Scientist: This site on a HIT domain-containing protein mixes greasy side chains with histidines, charged groups and loop backbone. How can a nanobody cover the hydrophobic parts while satisfying the polar ones?

The target is: MCLSERSDSDAFGIRIYSSKNVDAVLQRADIQRGYTLVIWRGRHVNEPFELTDAEYSEYWRDVLKVAKTLAGYYRPLKMNYETLGNSLPHLHTHLVPRYVEDPAPGRPFPLLPQSGSEPKISDDQLQADANALQQAFRELQ

The starting nanobody is: QVQLVESGGGLVQVGGSLRLSCVVSGSISGLFLIGWYRQAPGKRREMVADIFLLDLTHYAGSVKGRFTISRDNAKKTSYLQMNNVKPEDTGVYYCRLVSSGDYWGQGTQVTVSS

Here is the predicted structure of the unmutated complex.
């Protein structure tokens, strides 16, 4: 296994959950509070339909476990599940909590970086969220 | 503008080792993935390894356990360590960076000889 499993944080995110099938990384990109990537671990896979039936079941079970934990912590109106891959050619799912304050709450979340905007969440709050989520996942095991 | 320059290719004996480097220049905003691909004569370019946020890595089955991808963010450089090389590892190795754009280096030749 690669050494990246021992590194829980970098300039892009903080790992909050890891299984044999996925890594879940809370994003530092100040796009939306709680924005998390769930990234398929293992052999290279671009499209979800390249997964075997067993792999498919394991992947989505993990995605939903992460989404449920995020929903319990952030208490959003709704979770969005965006499996795209136009830019990053390895299977991953964007988990985006949606709040009543969102500019267009009835529309898909655009996943666009904010230019010149003030941060929506401080580094301290992001780290506190990551710590709480990591603990929530440990209690589920 | 993003530019990638590979180096470190050459001749290597079966069972030997070689390290490829990819230096990234220019500005990259946002999340990105950097990887190595290879192409043998008459074959399609295939993924070898990539590295993503948190140094999360993925490998082609044919190289897993023998090759290691890494990066040095301070030097803006990615490395592919090739150990226990085999004749089928012969080809042109390309560095790729994927973000909002898709960027490729010019390639470096690796030739495995017995």
């Amino acid at each position: 296994m690669c050494l990246s499993e021992r590194s829980d944080s970098d300039a892009f995110g903080i790992r909050i959950y890891s299984s044999k099938n996925v890594d879940a990384v809370l994003q530092r990109a100040d796009i939306q509070r709680g924005y998390t990537l769930v990234i398929w671990r293992g052999r290279h896979v671009n499209e979800p339909f390249e997964l075997t039936d067993a792999e498919y079941s394991e992947y989505w079970r993990d995605v939903l476990k992460v989404a449920k934990t995020l929903a319990g912590y952030y208490r959003p109106l709704k979770m969005n599940y965006e499996t795209l891959g136009n830019s990053l050619p390895h299977l991953h799912t964007h988990l985006v909590p949606r709040y009543v304050e969102d500019p267009a709450p009835g529309r898909p979340f655009p996943l666009l970086p904010q230019s010149g905007s003030e941060p929506k969440i401080s580094d301290d709050q992001l780290q506190a969220d990551a710590n709480a989520l990591q603990q929530a996942f440990r209690e589920l095991q | 503008q993003v530019q990638l320059v590979e180096s470190g290719g050459g001749l290597v004996q079966v069972g030997g080792s070689l390290r490829l480097s990819c230096v990234v220049s220019g500005s990259i905003s946002g999340l990105f993935l950097i990887g190595w691909y290879r192409q043998a004569p008459g074959k399609r370019r295939e993924m070898v390894a990539d590295i993503f946020l948190l140094d999360l890595t993925h490998y082609a089955g044919s190289v897993k356990g023998r090759f290691t991808i890494s990066r040095d963010n301070a030097k803006k450089t990615s490395y592919l360590q090739m150990n226990n090389v085999k004749p089928e590892d012969t080809g042109v190795y390309y560095c790729r960076l994927v973000s909002s754009g898709d960027y490729w280096g010019q390639g470096t030749q690796v030739t495995v000889s017995s």

Colleague: The structures and outcomes that address this all come from computer modelling, not from experiments. Numbering is sequential along each chain rather than by an antibody scheme. Each variant is compared with the working design, the best nanobody so far.

Scientist: What does L56F+S99G do?

Colleague: Leu56 in CDR2 rests against target Asp23, and Ser99 in CDR3 grazes target Ser87. The pair is predicted to weaken binding. No reliable pose emerges, and neither edit can be singled out.

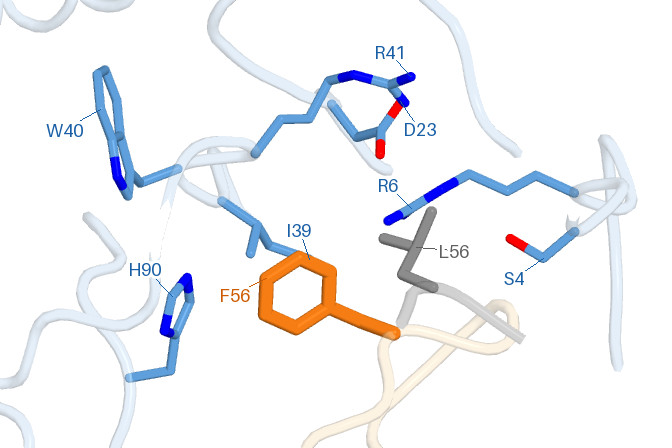
L56F near target Asp23 and Ile39, with the old side chain gray, the new one orange and target residues blue. Only one of the repeated predictions is pictured each time, with dashes for its possible hydrogen bonds; only those that persist from model to model count as bonds in the text.

Scientist: And L53A?

Colleague: Leu53 in CDR2 lies against target Phe12, Val25 and Ile39. This variant is expected to be a weaker binder. Its placement is uncertain; in this setting, a methyl group may cover too little of that hydrophobic patch.

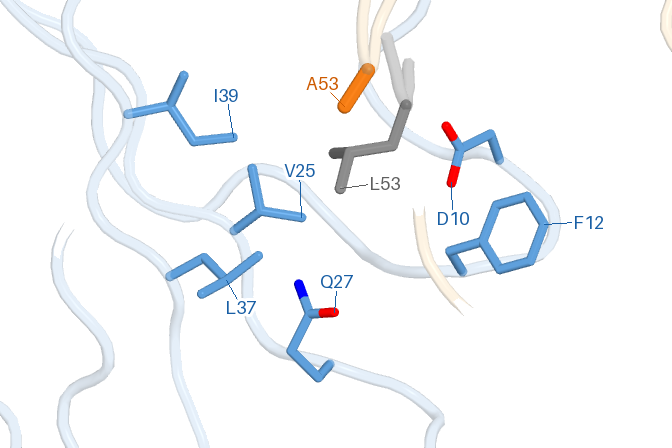
L53A beside target Phe12, Val25 and Ile39.

Scientist: What about D55N+T57N?

Colleague: Neither CDR2 residue has a lasting target contact. The edits are predicted to be harmful, leaving no dependable pose. The contacts don't explain why.

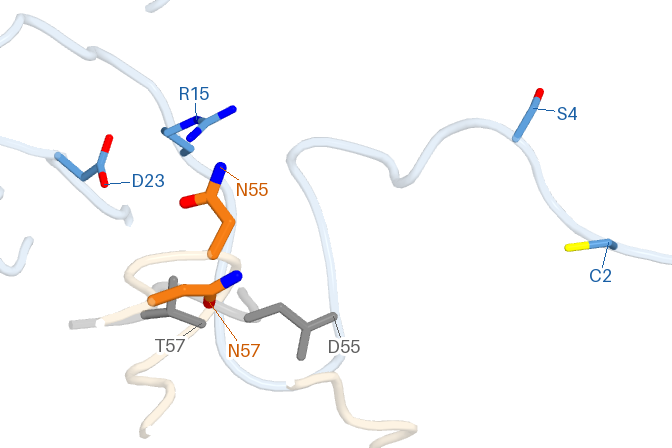
D55N+T57N with target Arg15 and Asp23.

Scientist: How does L31D+F52G fare?

Colleague: Leu31 in CDR1 meets target Phe12, while Phe52 in CDR2 covers target Leu37, Ile39 and Leu88. Binding is predicted to weaken. The complex becomes uncertain, plausibly because both edits remove hydrophobic surface.

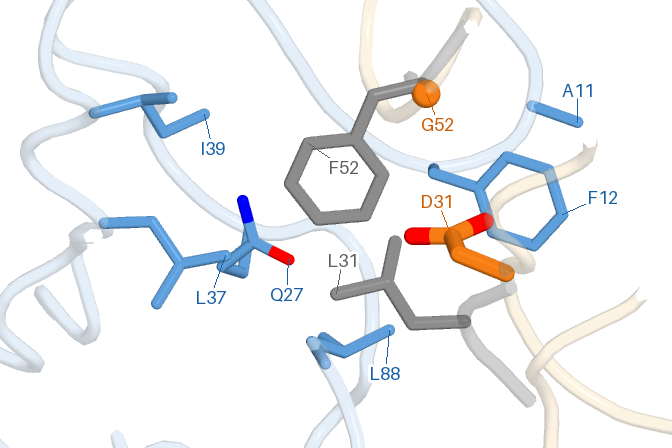
L31D+F52G, overlaid on the earlier pose, near target Phe12, Leu37 and Leu88.

Scientist: What happens with Y59N?

Colleague: Tyr59 in CDR2 only brushes target His44. The edit is predicted to be harmless, with binding about unchanged, and is not kept. Asn59 skims target Arg43 and His44, suggesting a peripheral position, while binder Val98 loses contact with target Ser87.

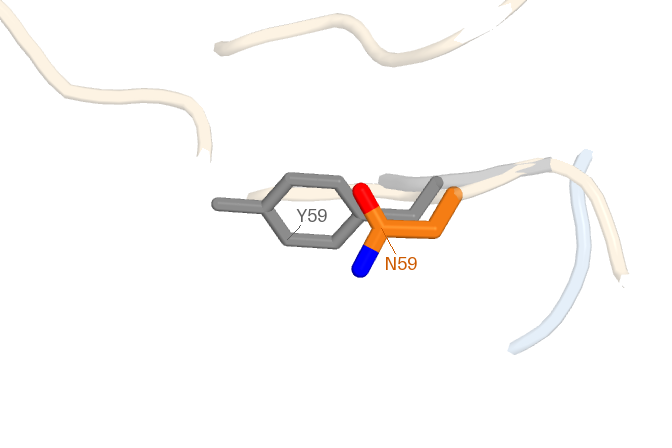
Y59N, with no target residue close enough to be drawn.

Scientist: And L56F+V98A?

Colleague: Leu56 touches target Asp23, and Val98 in CDR3 sits against target Ser87, Leu88 and Pro89. A weaker binder is expected. There is no trustworthy pose to show what either replacement does.

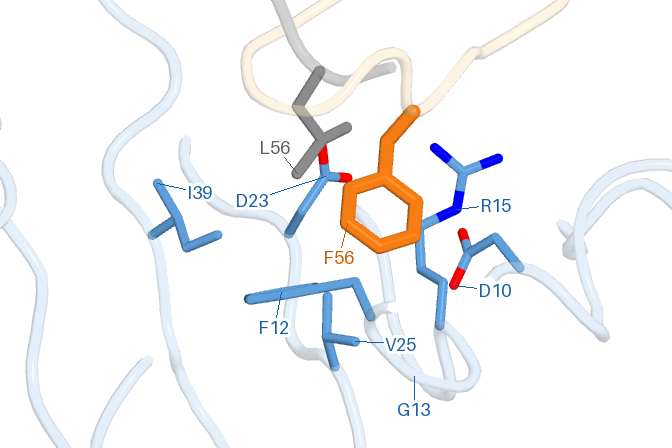
L56F with target Arg15, Asp23 and Val25.

Scientist: What does L56F do alone?

Colleague: Replacing just that leucine beside target Asp23 is predicted to weaken binding. The pose is again unresolved, perhaps because a rigid ring fits poorly there. This edit could account for both earlier losses that include it.

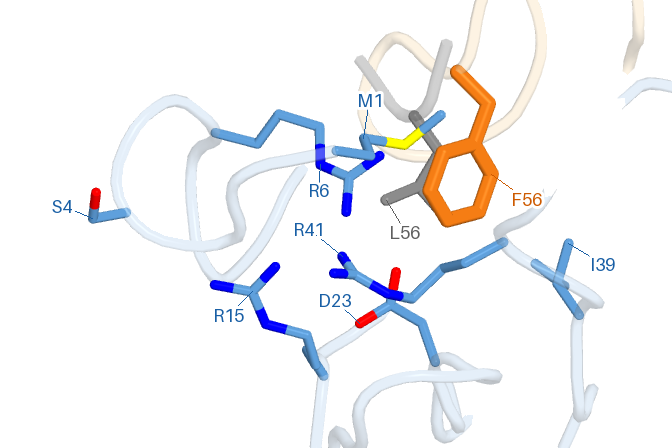
L56F near target Arg15, Asp23 and Ile39.

Scientist: How about F52W+T57P?

Colleague: Phe52 contacts target Leu37, Ile39 and Leu88; Thr57 has no consistent partner. Together the edits are predicted to be harmful. With no clear pose, crowding by tryptophan and backbone strain from proline both remain possible.

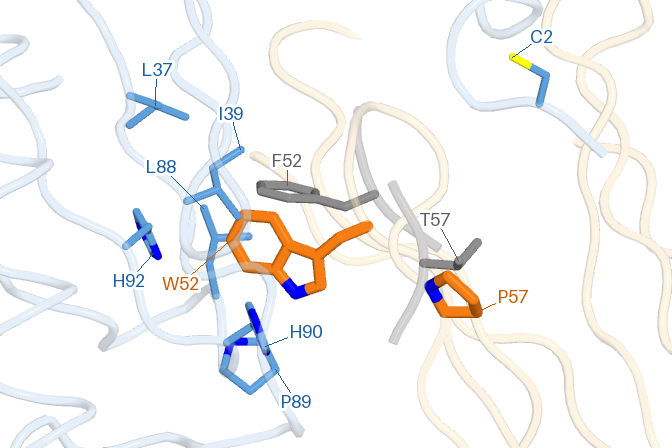
F52W+T57P with target Leu37, Ile39 and Leu88.

Scientist: What comes of L54F+H58N?

Colleague: In CDR2, Leu54 nestles among target Asp8, Ser9, Asp10, Arg15 and Val25, its backbone hydrogen-bonding to Asp10. Binder His58 leans on target His90 and hydrogen-bonds to it and to the target's Trp40 backbone. The variant is expected to bind more weakly. It cannot be placed reliably, and either set of contacts might be disturbed.

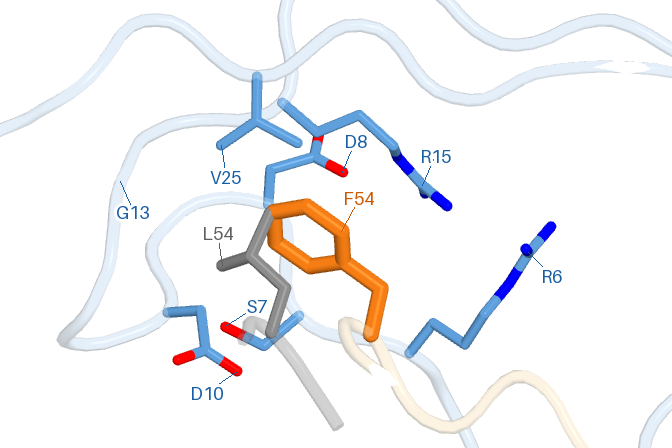
L54F among target Asp8, Asp10 and Arg15.

Scientist: And D55F+S99D?

Colleague: Asp55 has no regular contact, and Ser99 just reaches target Ser87. These edits are predicted to weaken binding. The pose is left in doubt, which such sparse contacts don't explain.

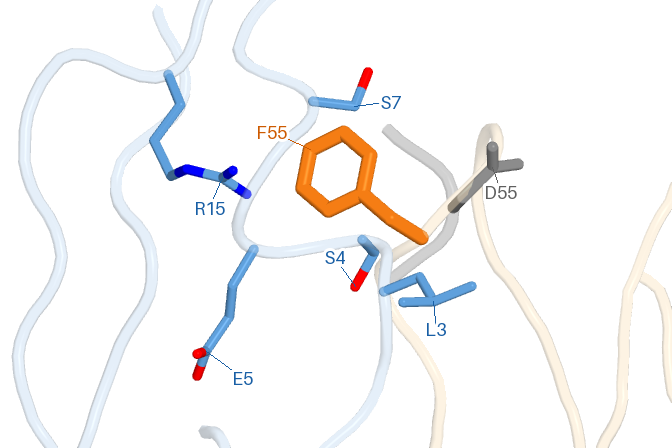
D55F, overlaid on the earlier pose, near target Ser4 and Arg15.

Scientist: What about F32G+L56Y?

Colleague: Phe32 in CDR1 touches target Phe12, and Leu56 adjoins target Asp23. The combination is predicted to be harmful. No convincing complex forms in the model; losing the ring at 32 or adding one at 56 could be responsible.

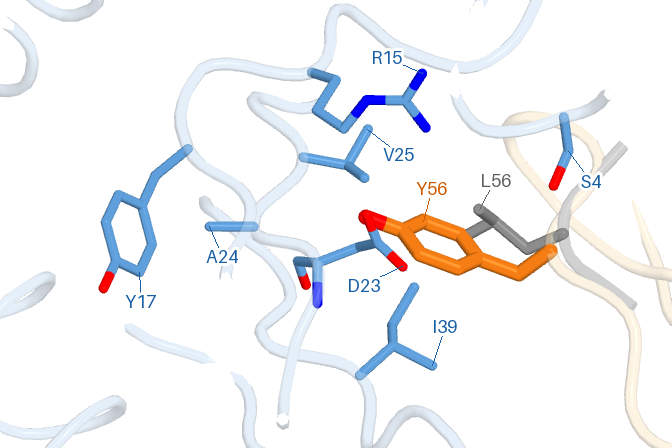
L56Y, overlaid on the earlier pose, beside target Asp23 and Val25.

Scientist: How does L31Y+H58S compare?

Colleague: Leu31 contacts target Phe12, while His58 links target Trp40 and His90. This is expected to be a weaker binder. Its pose is uncertain, and tyrosine may be too bulky or serine too short.

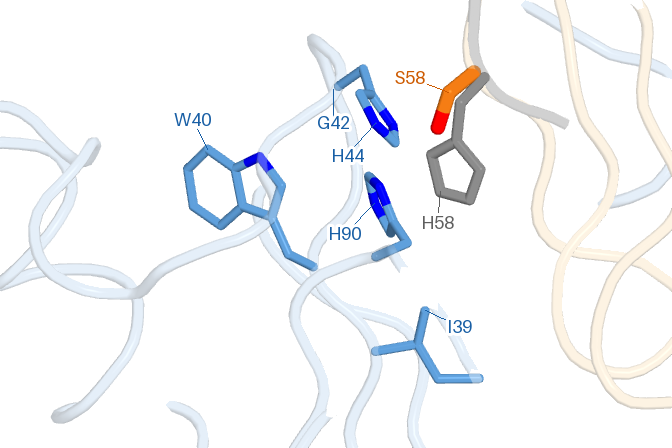
H58S, overlaid on the earlier pose, near target Trp40 and His90.

Scientist: And H58N by itself?

Colleague: Changing only the histidine bonded to target Trp40 and His90 is predicted to weaken binding. No dependable pose remains. Asparagine can hydrogen-bond, but like serine it probably lacks the ring's reach and packing surface.

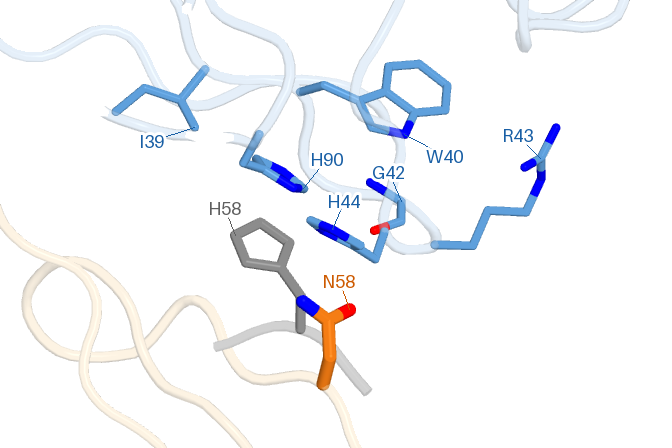
H58N with target Trp40, His44 and His90.

Scientist: What does L31I+V98A do?

Colleague: Leu31 meets target Phe12, and Val98 meets target Ser87, Leu88 and Pro89. The pair is predicted to strengthen binding and enters the working design. Ile31 keeps target Phe12 and adds Leu88, while Ala98 retains only target Pro89. Isoleucine's branching may suit this hydrophobic surface, or alanine may relieve crowding; neither is tested alone.

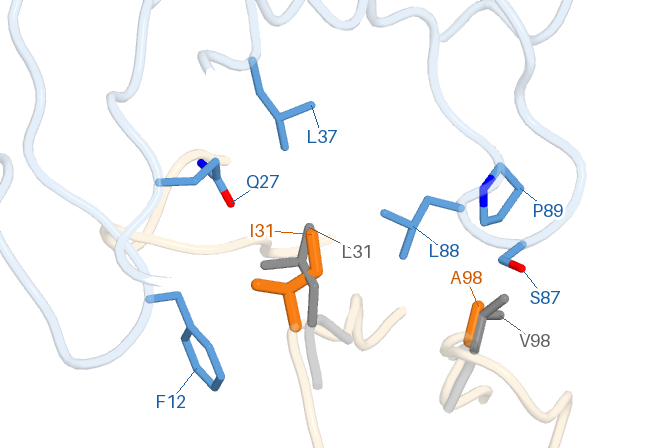
L31I+V98A with target Phe12, Leu88 and Pro89.

Scientist: What does L53A do on this background?

Colleague: Leu53 still touches target Phe12, Val25 and Ile39. The edit is predicted to weaken binding greatly, so leucine stays. The variant has no reliable placement, suggesting that this arrangement depends on leucine's reach.

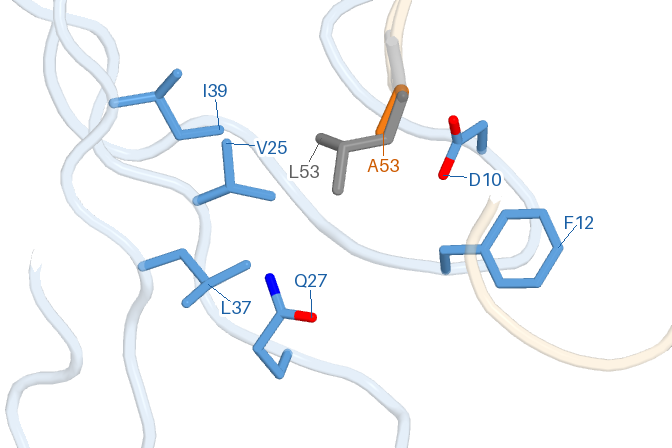
L53A near target Phe12, Val25 and Ile39.

Scientist: And L33G?

Colleague: Leu33 in CDR1 lightly brushes target Leu88, Pro89 and His90. The edit is predicted to be helpful and is carried forward. Gly33 only grazes target Leu88, but the pose shifts, bringing binder Phe32 onto target Leu37, Leu88 and His92. Meanwhile, Leu53 leaves target Ile39, Ala98 leaves target Pro89, and His58 loses its bond to target Trp40. Removing the side chain may let the neighbouring ring settle in, outweighing those losses.

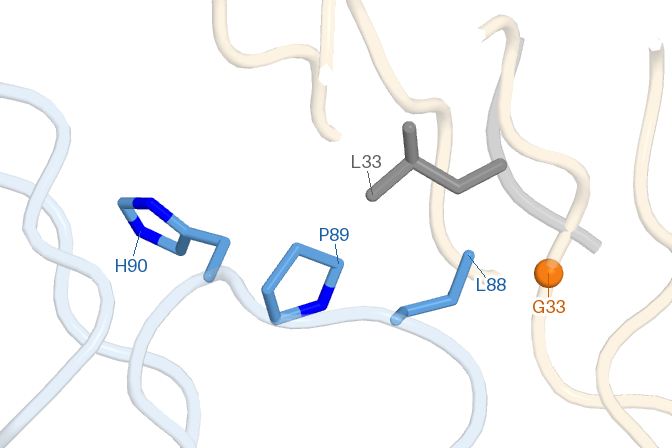
L33G beside target Leu88, Pro89 and His90.

Scientist: What about L53A+S100G?

Colleague: Leu53 now contacts target Phe12 and Val25, and Ser100 in CDR3 rests on target Leu112. The variant is expected to be a stronger binder and becomes the working design. Ala53 keeps target Phe12, and Gly100 forms a backbone-to-backbone hydrogen bond with target Leu111. Binder Ser99 gains a backbone hydrogen bond to target Ser87, Asp50 meets target Leu88, and Asn73 moves from target Phe12 to Ala11. Glycine may let CDR3 approach differently, and the shifted pose may need Leu53 less, but alanine could be either useful or merely tolerated.

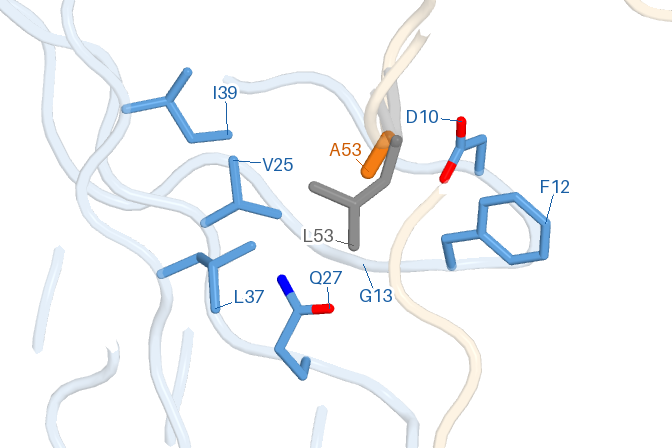
L53A with target Phe12, Val25 and Gln27.

Scientist: Which design is best overall?

Colleague: The one carrying L31I+L33G+L53A+V98A+S100G. It is expected to be a far stronger binder than the start, and its interface is modelled with confidence.

Its sequence is: QVQLVESGGGLVQVGGSLRLSCVVSGSISGIFGIGWYRQAPGKRREMVADIFALDLTHYAGSVKGRFTISRDNAKKTSYLQMNNVKPEDTGVYYCRLASGGDYWGQGTQVTVSS

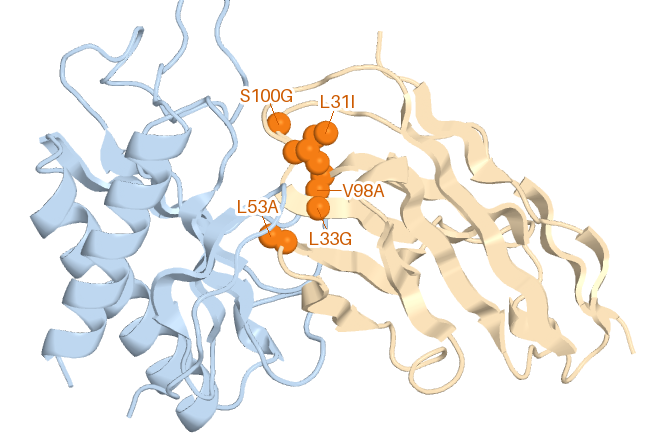
The final complex, with the target pale blue, the binder pale orange and side chains that differ from the start as orange spheres.

Scientist: So what does this target want from a binder?

Colleague: The predictions favor an aromatic core, with binder Phe32 and Phe52 against target Leu37, Leu88 and His92, and aliphatic residues at 31 and 53 against target Phe12. They favor keeping Leu54 along target Asp8 to Asp10, Leu56 beside target Asp23, and His58 bonded to target His90. Polar groups surround this core: binder Arg71 forms a salt bridge with target Asp10, while binder Tyr37, Asp50, Arg96 and Gly100 hydrogen-bond to target backbone.

Small residues are favored at binder position 33 and, alongside other edits, at 98 and 100. The predictions argue against an aromatic ring at 56, a shorter side chain at 58, and combinations that remove either core phenylalanine. Trimming Leu53 depends on context: it is disfavored alone in the earlier designs, and accepted with glycines at 33 and 100.